# Editing a nanobody against a LytTR family regulator

The target is a LytTR family transcriptional regulator from Prevotella sp. P2-180.

Target sequence: MQTNISFSTYNEMYIVDCEKVIYLEADDHYTHVHYLTGAHFMVPFGLSEVMSSVDNVLSNDSFLLRLGRKYVVNLRAVFHVNTVKQVLVLSDNHGNSYSLNLPKATLRQLIDIMSEKTAHRQV

Starting nanobody, numbered sequentially along the chain: QVQLVESGGGLVQAGDSLRLSCAASGLTFRYYTMGWFRQAPGREREFVASILGNGKTKYGTDSVKGRFAISRDNAKNTMYLQMNSLKPEDTAVYYCAADYITDSPEDYEYWGQGTQVTVSS

Computed backbone of the complex, before any changes:
């Protein structure tokens, strides 16, 4: 419930459930929303504005991470990170995978974030 | 809402030390690169220092090598700038900024309102 974010224009309201998001992708003044269910739609708000709303709802322990200017990804869906090939692979619950191209330095930082989380929980 | 609030500025004399703090709220702090910038009257805003979520630091060309130290406490959602051996040319408004992870730290996404540091001779 508290993971829903909403956006309004003069005549419309868009409601995005952060728990369903596998990744977000910037498209100029629009954001592509990709759900774990396979649903895909656009909202007429740029990725920075959408991420600001995500930050407000998920605050200090977000599972959604902004990676560069183009993507926000669900960390729970990360399957494979390859810094040499510059590819991040996400997996949904339906056997599909999504390959995102990202710079090596960005992917290195992702690995660092995820390793900190994983190492903390091993003990 | 995301907020960055600077504190610790003031009037000091040359040779003094100050520690600036930036308290962040409304974001997952460890996911953000934090930075300090400064702007003196009539000059362009200048990069001072940055620190990644993992603690890696970078200092600007005109920042004071060996005099300033950036740090962060992810448990407190706070970034710091320790400024030692202050000089009059360090006089500026100091801004806290936060940016999502990227390989090009150009424009930061969120900005504080700034804290004045004035160093008299």
């Amino acid at each position: 419930m508290q993971t829903n974010i909403s956006f309004s224009t003069y005549n419309e309201m868009y409601i995005v459930d952060c728990e369903k998001v596998i990744y977000l992708e910037a498209d100029d003044h629009y954001t592509h929303v990709h759900y774990l269910t396979g649903a895909h739609f656009m909202v007429p708000f740029g990725l920075s504005e959408v991420m600001s709303s995500v930050d407000n709802v998920l605050s200090n322990d977000s599972f959604l991470l902004r990676l560069g200017r183009k993507y926000v990804v669900n960390l729970r869906a990360v399957f494979h990170v390859n810094t040499v090939k510059q590819v991040l692979v996400l997996s949904d619950n339906h056997g599909n995978s999504y390959s995102l191209n990202l710079p090596k330095a960005t992917l290195r930082q992702l690995i660092d974030i995820m390793s900190e989380k994983t190492a903390h929980r091993q003990v | 809402q995301v907020q960055l609030v600077e504190s610790g500025g003031g009037l000091v004399q040359a040779g003094d030390s100050l520690r600036l703090s930036c308290a962040a709220s409304g974001l997952t702090f460890r996911y953000y690169t934090m930075g300090w910038f400064r702007q003196a009257p009539g000059r362009e805003r200048e990069f001072v220092a940055s620190i990644l979520g993992n603690g890696k630091t970078k200092y600007g060309t005109d920042s004071v090598k060996g005099r300033f130290a950036i740090s962060r406490d992810n448990a407190k959602n706070t970034m710091y700038l320790q400024m030692n051996s202050l000089k009059p040319e360090d006089t500026a408004v100091y801004y806290c900024a936060a940016d999502y992870i990227t390989d090009s730290p150009e424009d930061y996404e969120y900005w504080g309102q700034g804290t004045q540091v004035t160093v008299s001779s």

All structures and binding effects described here are computational predictions, and none has been measured.

## 1. R30S, Y100L and I101F

This variant is a far poorer predicted binder than the starting design, our first incumbent, and cannot be placed reliably on the target. In the incumbent's CDR3, Tyr100 hydrogen-bonds to target Arg66 and lies against Gly68 and Arg69. Ile101 nestles among target Leu65, Leu67, Gln109 and Ile113, pairing its backbone with Gly68. Arg30, in CDR1, sits near the like charge of target Lys117. Disturbing CDR3 probably outweighs any relief of that repulsion, though the edits cannot be separated.

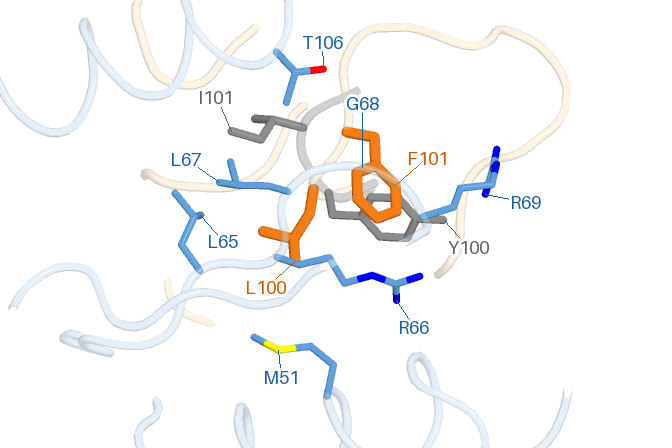
I101F and Y100L overlaid on the earlier pose near target Leu65 to Arg69, with old side chains gray, new ones orange and target residues blue. Here and below, any dashes link polar atoms that lie close in one sampled model; the text follows the consensus of the predictions, so the two can differ.

## 2. Y32L

Y32L gives a much poorer predicted binder. Tyr32, in CDR1, hydrogen-bonds to Asp55 on a target helix. Leucine has no hydroxyl to offer that carboxylate, which may be why no dependable complex emerges.

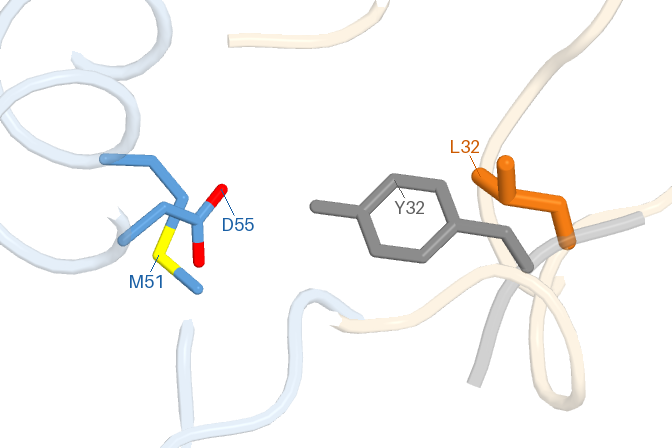
Y32L beside target Met51 and Asp55.

## 3. D103Y

With D103Y in CDR3, the nanobody is a poorer predicted binder. Asp103 rests against target Pro103, and tyrosine keeps that contact while also reaching Ala105. The contacts do not explain the decline.

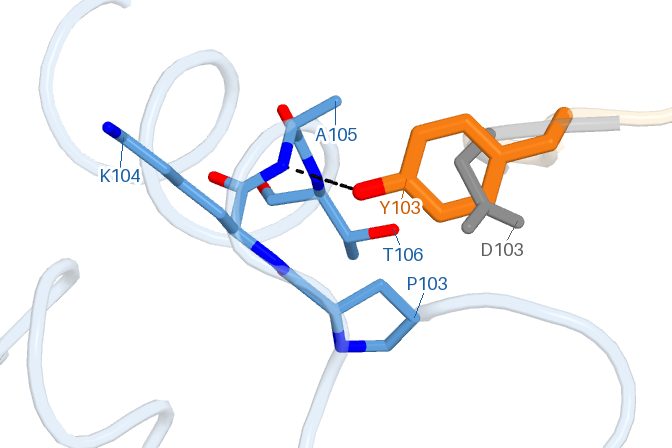
D103Y beside target Pro103 to Thr106.

## 4. T28L, N54D and Y100L

Together these make a far poorer predicted binder, with no trustworthy pose. Thr28, in CDR1, hydrogen-bonds to the backbone of target Ser59 and Ser62, and leucine lacks its hydroxyl. N54D, in CDR2, turns a hydrogen-bonding partner of target Asp112 into a like charge. Tyr100 again loses its ring and hydroxyl. Any of these could be responsible.

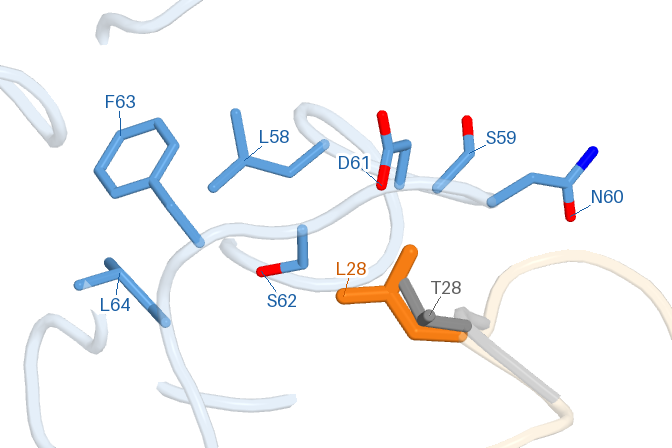
T28L overlaid on the earlier pose near target Ser59 to Ser62.

## 5. Y32W

The Y32W variant is also a much poorer predicted binder, and its placement is uncertain. Tryptophan is aromatic and can donate a hydrogen bond, but it is bulkier and holds its donor elsewhere. Target Asp55 seems to need the particular reach of tyrosine's hydroxyl.

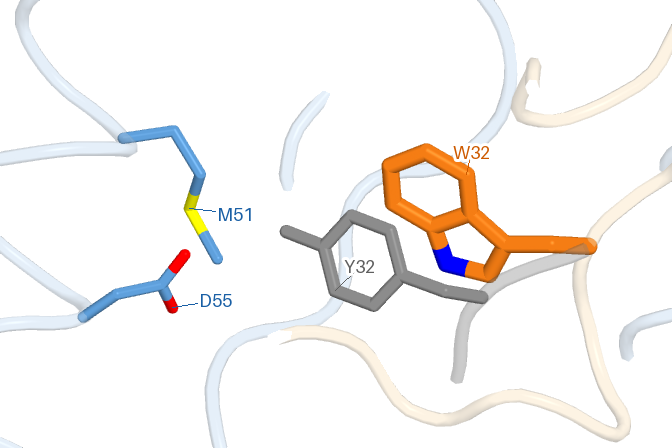
Y32W beside target Met51 and Asp55.

## 6. E109Q

E109Q yields a better predicted binder and becomes the incumbent. The nanobody's Glu109, in CDR3, hydrogen-bonds to target Ser48, whereas glutamine bonds to the Ser48 backbone and to Ser52 on the same helix. An amide can donate as well as accept hydrogen bonds, and it brings no charge to a helix that carries Asp55. Either property could help.

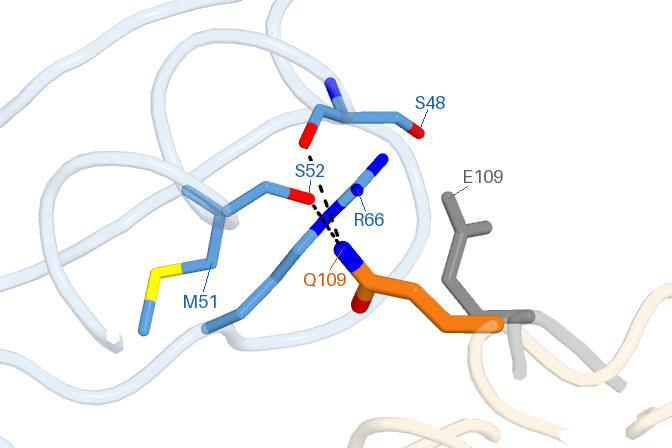
E109Q with target Ser48, Met51, Ser52 and Arg66.

## 7. T28F, Y31F and D103P

This combination is a far poorer predicted binder, lacking a reliable pose. In CDR1, Tyr31 lies against target Leu65, Leu75 and Ile113 and hydrogen-bonds to the Ser62 backbone. The two phenylalanines remove the hydroxyls that Thr28 and Tyr31 present to that target loop, while proline constrains CDR3. Lost polar anchoring is a plausible cause, but no edit is isolated.

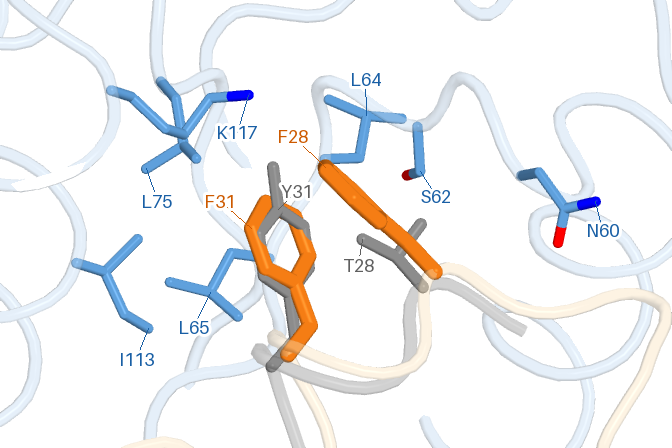
Y31F and T28F near target Asn60, Ser62, Leu65, Leu75 and Ile113.

## 8. G26N

G26N leaves the nanobody about as good a predicted binder as the incumbent, and is not kept. Gly26, in CDR1, only grazes target Asp55 and Ser59. After the edit, Asn26 and Leu27 both make backbone hydrogen bonds to target Asn60, apparently without net benefit.

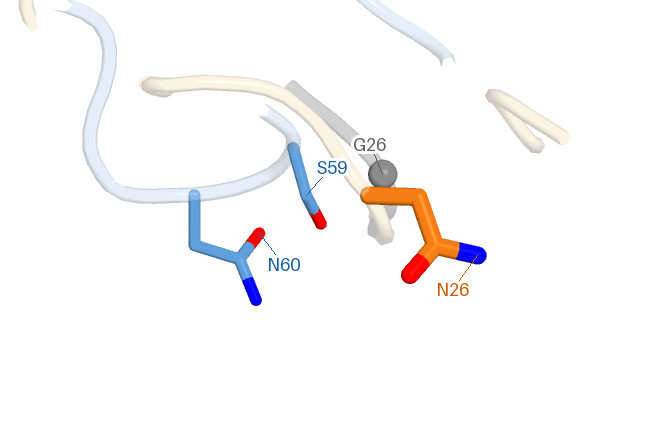
G26N beside target Ser59 and Asn60.

## 9. G53T

A better predicted binder results from G53T, which joins E109Q in the incumbent. Gly53, in CDR2, has no lasting target contact. Threonine hydrogen-bonds to the target's Gln109 and leans on Ile113, its hydroxyl and methyl plausibly suiting this partly polar, partly greasy helix face. The gain comes even though the nanobody's own Gln109 loses its bond to target Ser52.

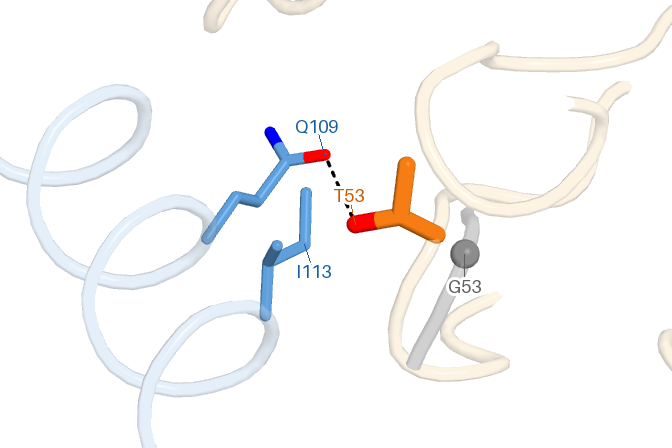
G53T beside target Gln109 and Ile113.

## 10. L27D

L27D makes a much poorer predicted binder, with no dependable placement. Leu27, in CDR1, merely brushes target Ser59 and Asn60, so lost contacts explain little. Leucine may support the shape of CDR1, or aspartate may be unwelcome near target Asp61.

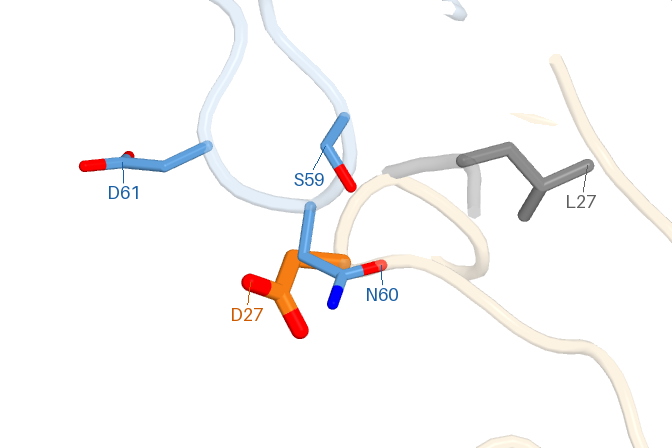
L27D overlaid on the earlier pose near target Ser59, Asn60 and Asp61.

## 11. T28N, R30F and T102L

The three edits produce a far poorer predicted binder. Asn28 keeps to target Asn60 but gives up threonine's bonds to Ser59, Asp61 and Ser62. Phe30 removes the like-charge pairing and meets target Ile113 and Glu116. In CDR3, Leu102 touches target Thr106 but lacks Thr102's backbone bond to target Gln109.

Elsewhere, Tyr31 reaches target Lys117 and the nanobody's Gln109 regains Ser52, but the bonds from Thr53 to target Gln109 and from Ile101 to target Gly68 disappear. The new contacts seem a poor exchange for those lost.

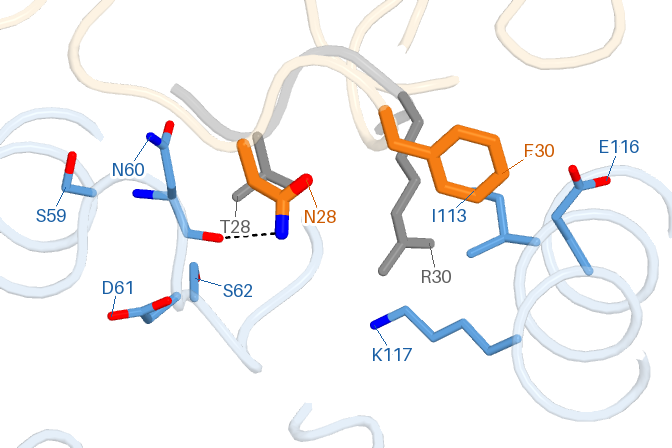
T28N and R30F with target Ser59 to Ser62, Ile113, Glu116 and Lys117.

## 12. G26N, D99S and T102S

This variant is a better predicted binder, and all three edits enter the incumbent. Asn26 now hydrogen-bonds to target Ser59 as well as making its backbone bond to Asn60. In CDR3, neither Asp99 nor Ser99 steadily contacts the target, and Ser102 only skims target Gln109, where threonine made a backbone bond.

G26N alone was neutral in an earlier background, so it cannot simply take the credit. The serines may help indirectly, through the shape or charge of CDR3.

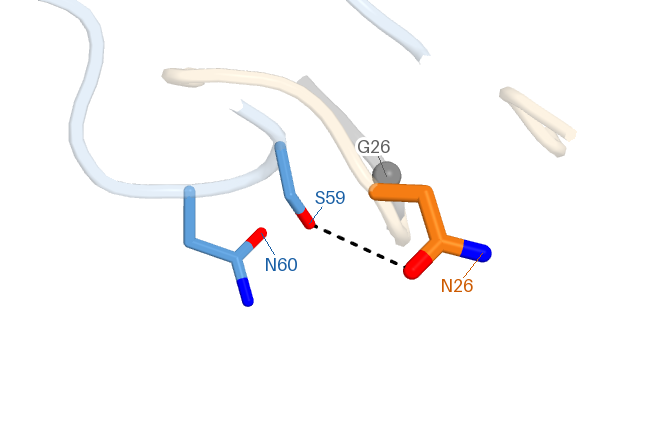
G26N with target Ser59 and Asn60.

## 13. I101Y

With I101Y, the design is a far poorer predicted binder. Ile101 sits against target Leu65, Leu67, Thr106 and Gln109. Tyrosine abandons these and the backbone bond to Gly68, instead bonding to target Arg66 and lying along Gly68 and Arg69. Tyr100 leaves those last two for target Met51 and Asp55, and the nanobody's Gln109 loses Ser48. The ring appears too large for the isoleucine site, forcing CDR3 to rearrange.

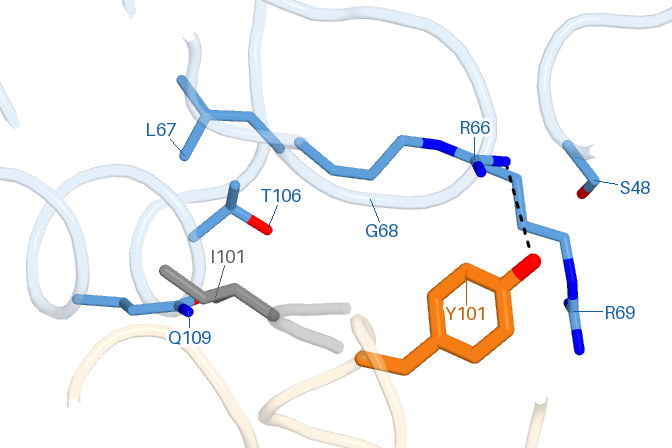
I101Y among target Arg66 to Arg69, Thr106 and Gln109.

## 14. Y31L, Y100F and S102D

Here too we get a much poorer predicted binder. Leu31 retains target Leu65 and Ile113 but loses Leu75 and Ser62, including the hydrogen bond. Phe100 keeps only target Arg66, letting go of Gly68 and Arg69, and Asp102 makes no persistent contact. Both tyrosine sites lose coverage, a likely cause, although the blame cannot be divided.

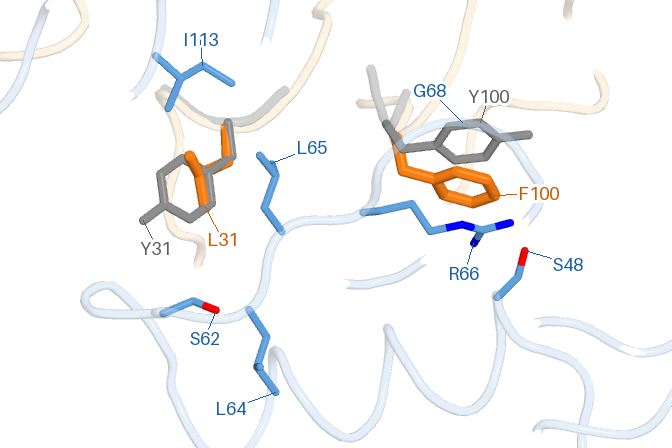
Y31L and Y100F near target Ser62, Leu65, Arg66, Gly68 and Ile113.

## 15. Y32P

Y32P is a far poorer predicted binder, without a credible pose. Proline cannot make tyrosine's bond to target Asp55 and may also distort CDR1. Like leucine and tryptophan, it lacks the hydroxyl that seems to matter here.

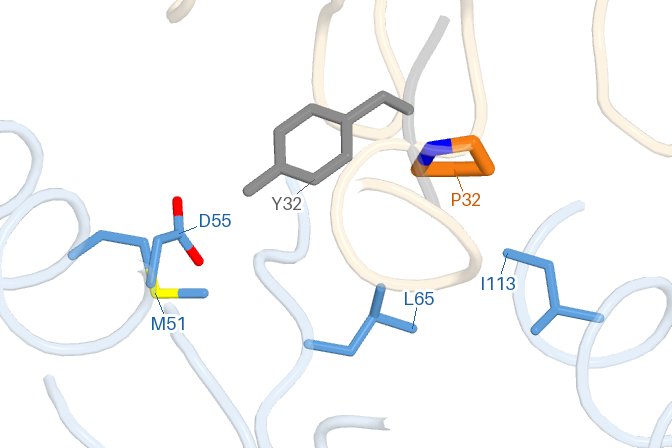
Y32P near target Met51, Asp55, Leu65 and Ile113.

## 16. L27M, Y32I and Y100F

These edits give a much poorer predicted binder that cannot be positioned with confidence. Leu27 makes a backbone bond to target Asn60, which methionine could in principle keep, and Phe100 retains a ring for target Arg66. Ile32, however, cannot bond to target Asp55. The single edits at position 32 make Y32I the leading suspect, without clearing the others.

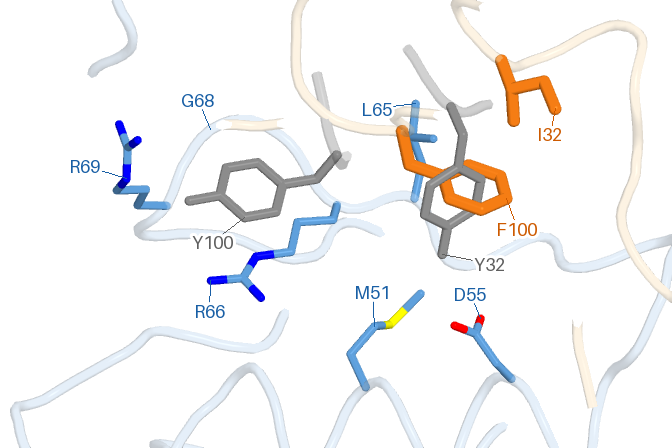
Y100F and Y32I near target Met51, Asp55, Arg66, Gly68 and Arg69.

## What the target wants

The best design is variant 12, carrying G26N, G53T, D99S, T102S and E109Q. It is a far better predicted binder than the start, with a confidently modelled interface.

Final sequence: QVQLVESGGGLVQAGDSLRLSCAASNLTFRYYTMGWFRQAPGREREFVASILTNGKTKYGTDSVKGRFAISRDNAKNTMYLQMNSLKPEDTAVYYCAASYISDSPEDYQYWGQGTQVTVSS

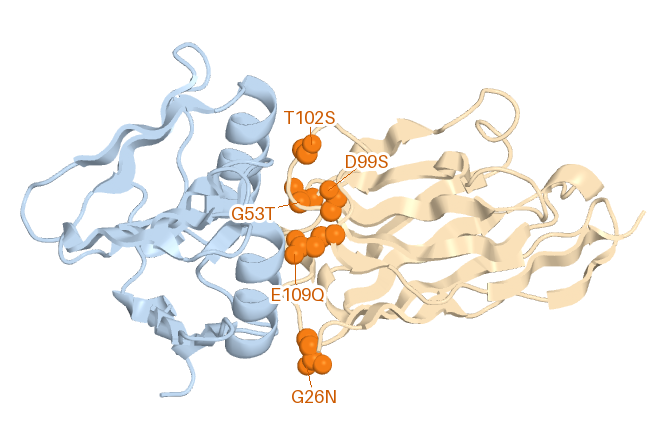
The final complex, with the target pale blue, the nanobody pale orange and side chains differing from the start as orange spheres.

In CDR1, the predictions favor polar partners for the target's Ser59 to Ser62 loop, supplied by Asn26, Thr28 and the Leu27 backbone. Tyr31 links that loop to the target's hydrophobic Leu65, Leu75 and Ile113, though the side-chain preferences at 28 and 31 rest on combined edits. The clearest preference is for Tyr32, which shares target Asp55 with the nanobody's Tyr110.

In CDR3, they favor a branched aliphatic Ile101 against target Leu65 and Leu67, with its backbone paired to Gly68. Tyr100 covers target Arg66, Gly68 and Arg69, and Asp107 forms a salt bridge with Arg69. A neutral amide at nanobody position 109 suits target Ser48. Threonine is preferred to glycine at 53 in CDR2, although its contacts are not evident in the final model.

The predictions argue against replacing Tyr32, putting aspartate at 27, or introducing tyrosine at 101 or 103. Every variant that alters Thr28, Tyr31 or Tyr100 also fares badly. They favor keeping these anchors and adding modest, uncharged polar side chains around them.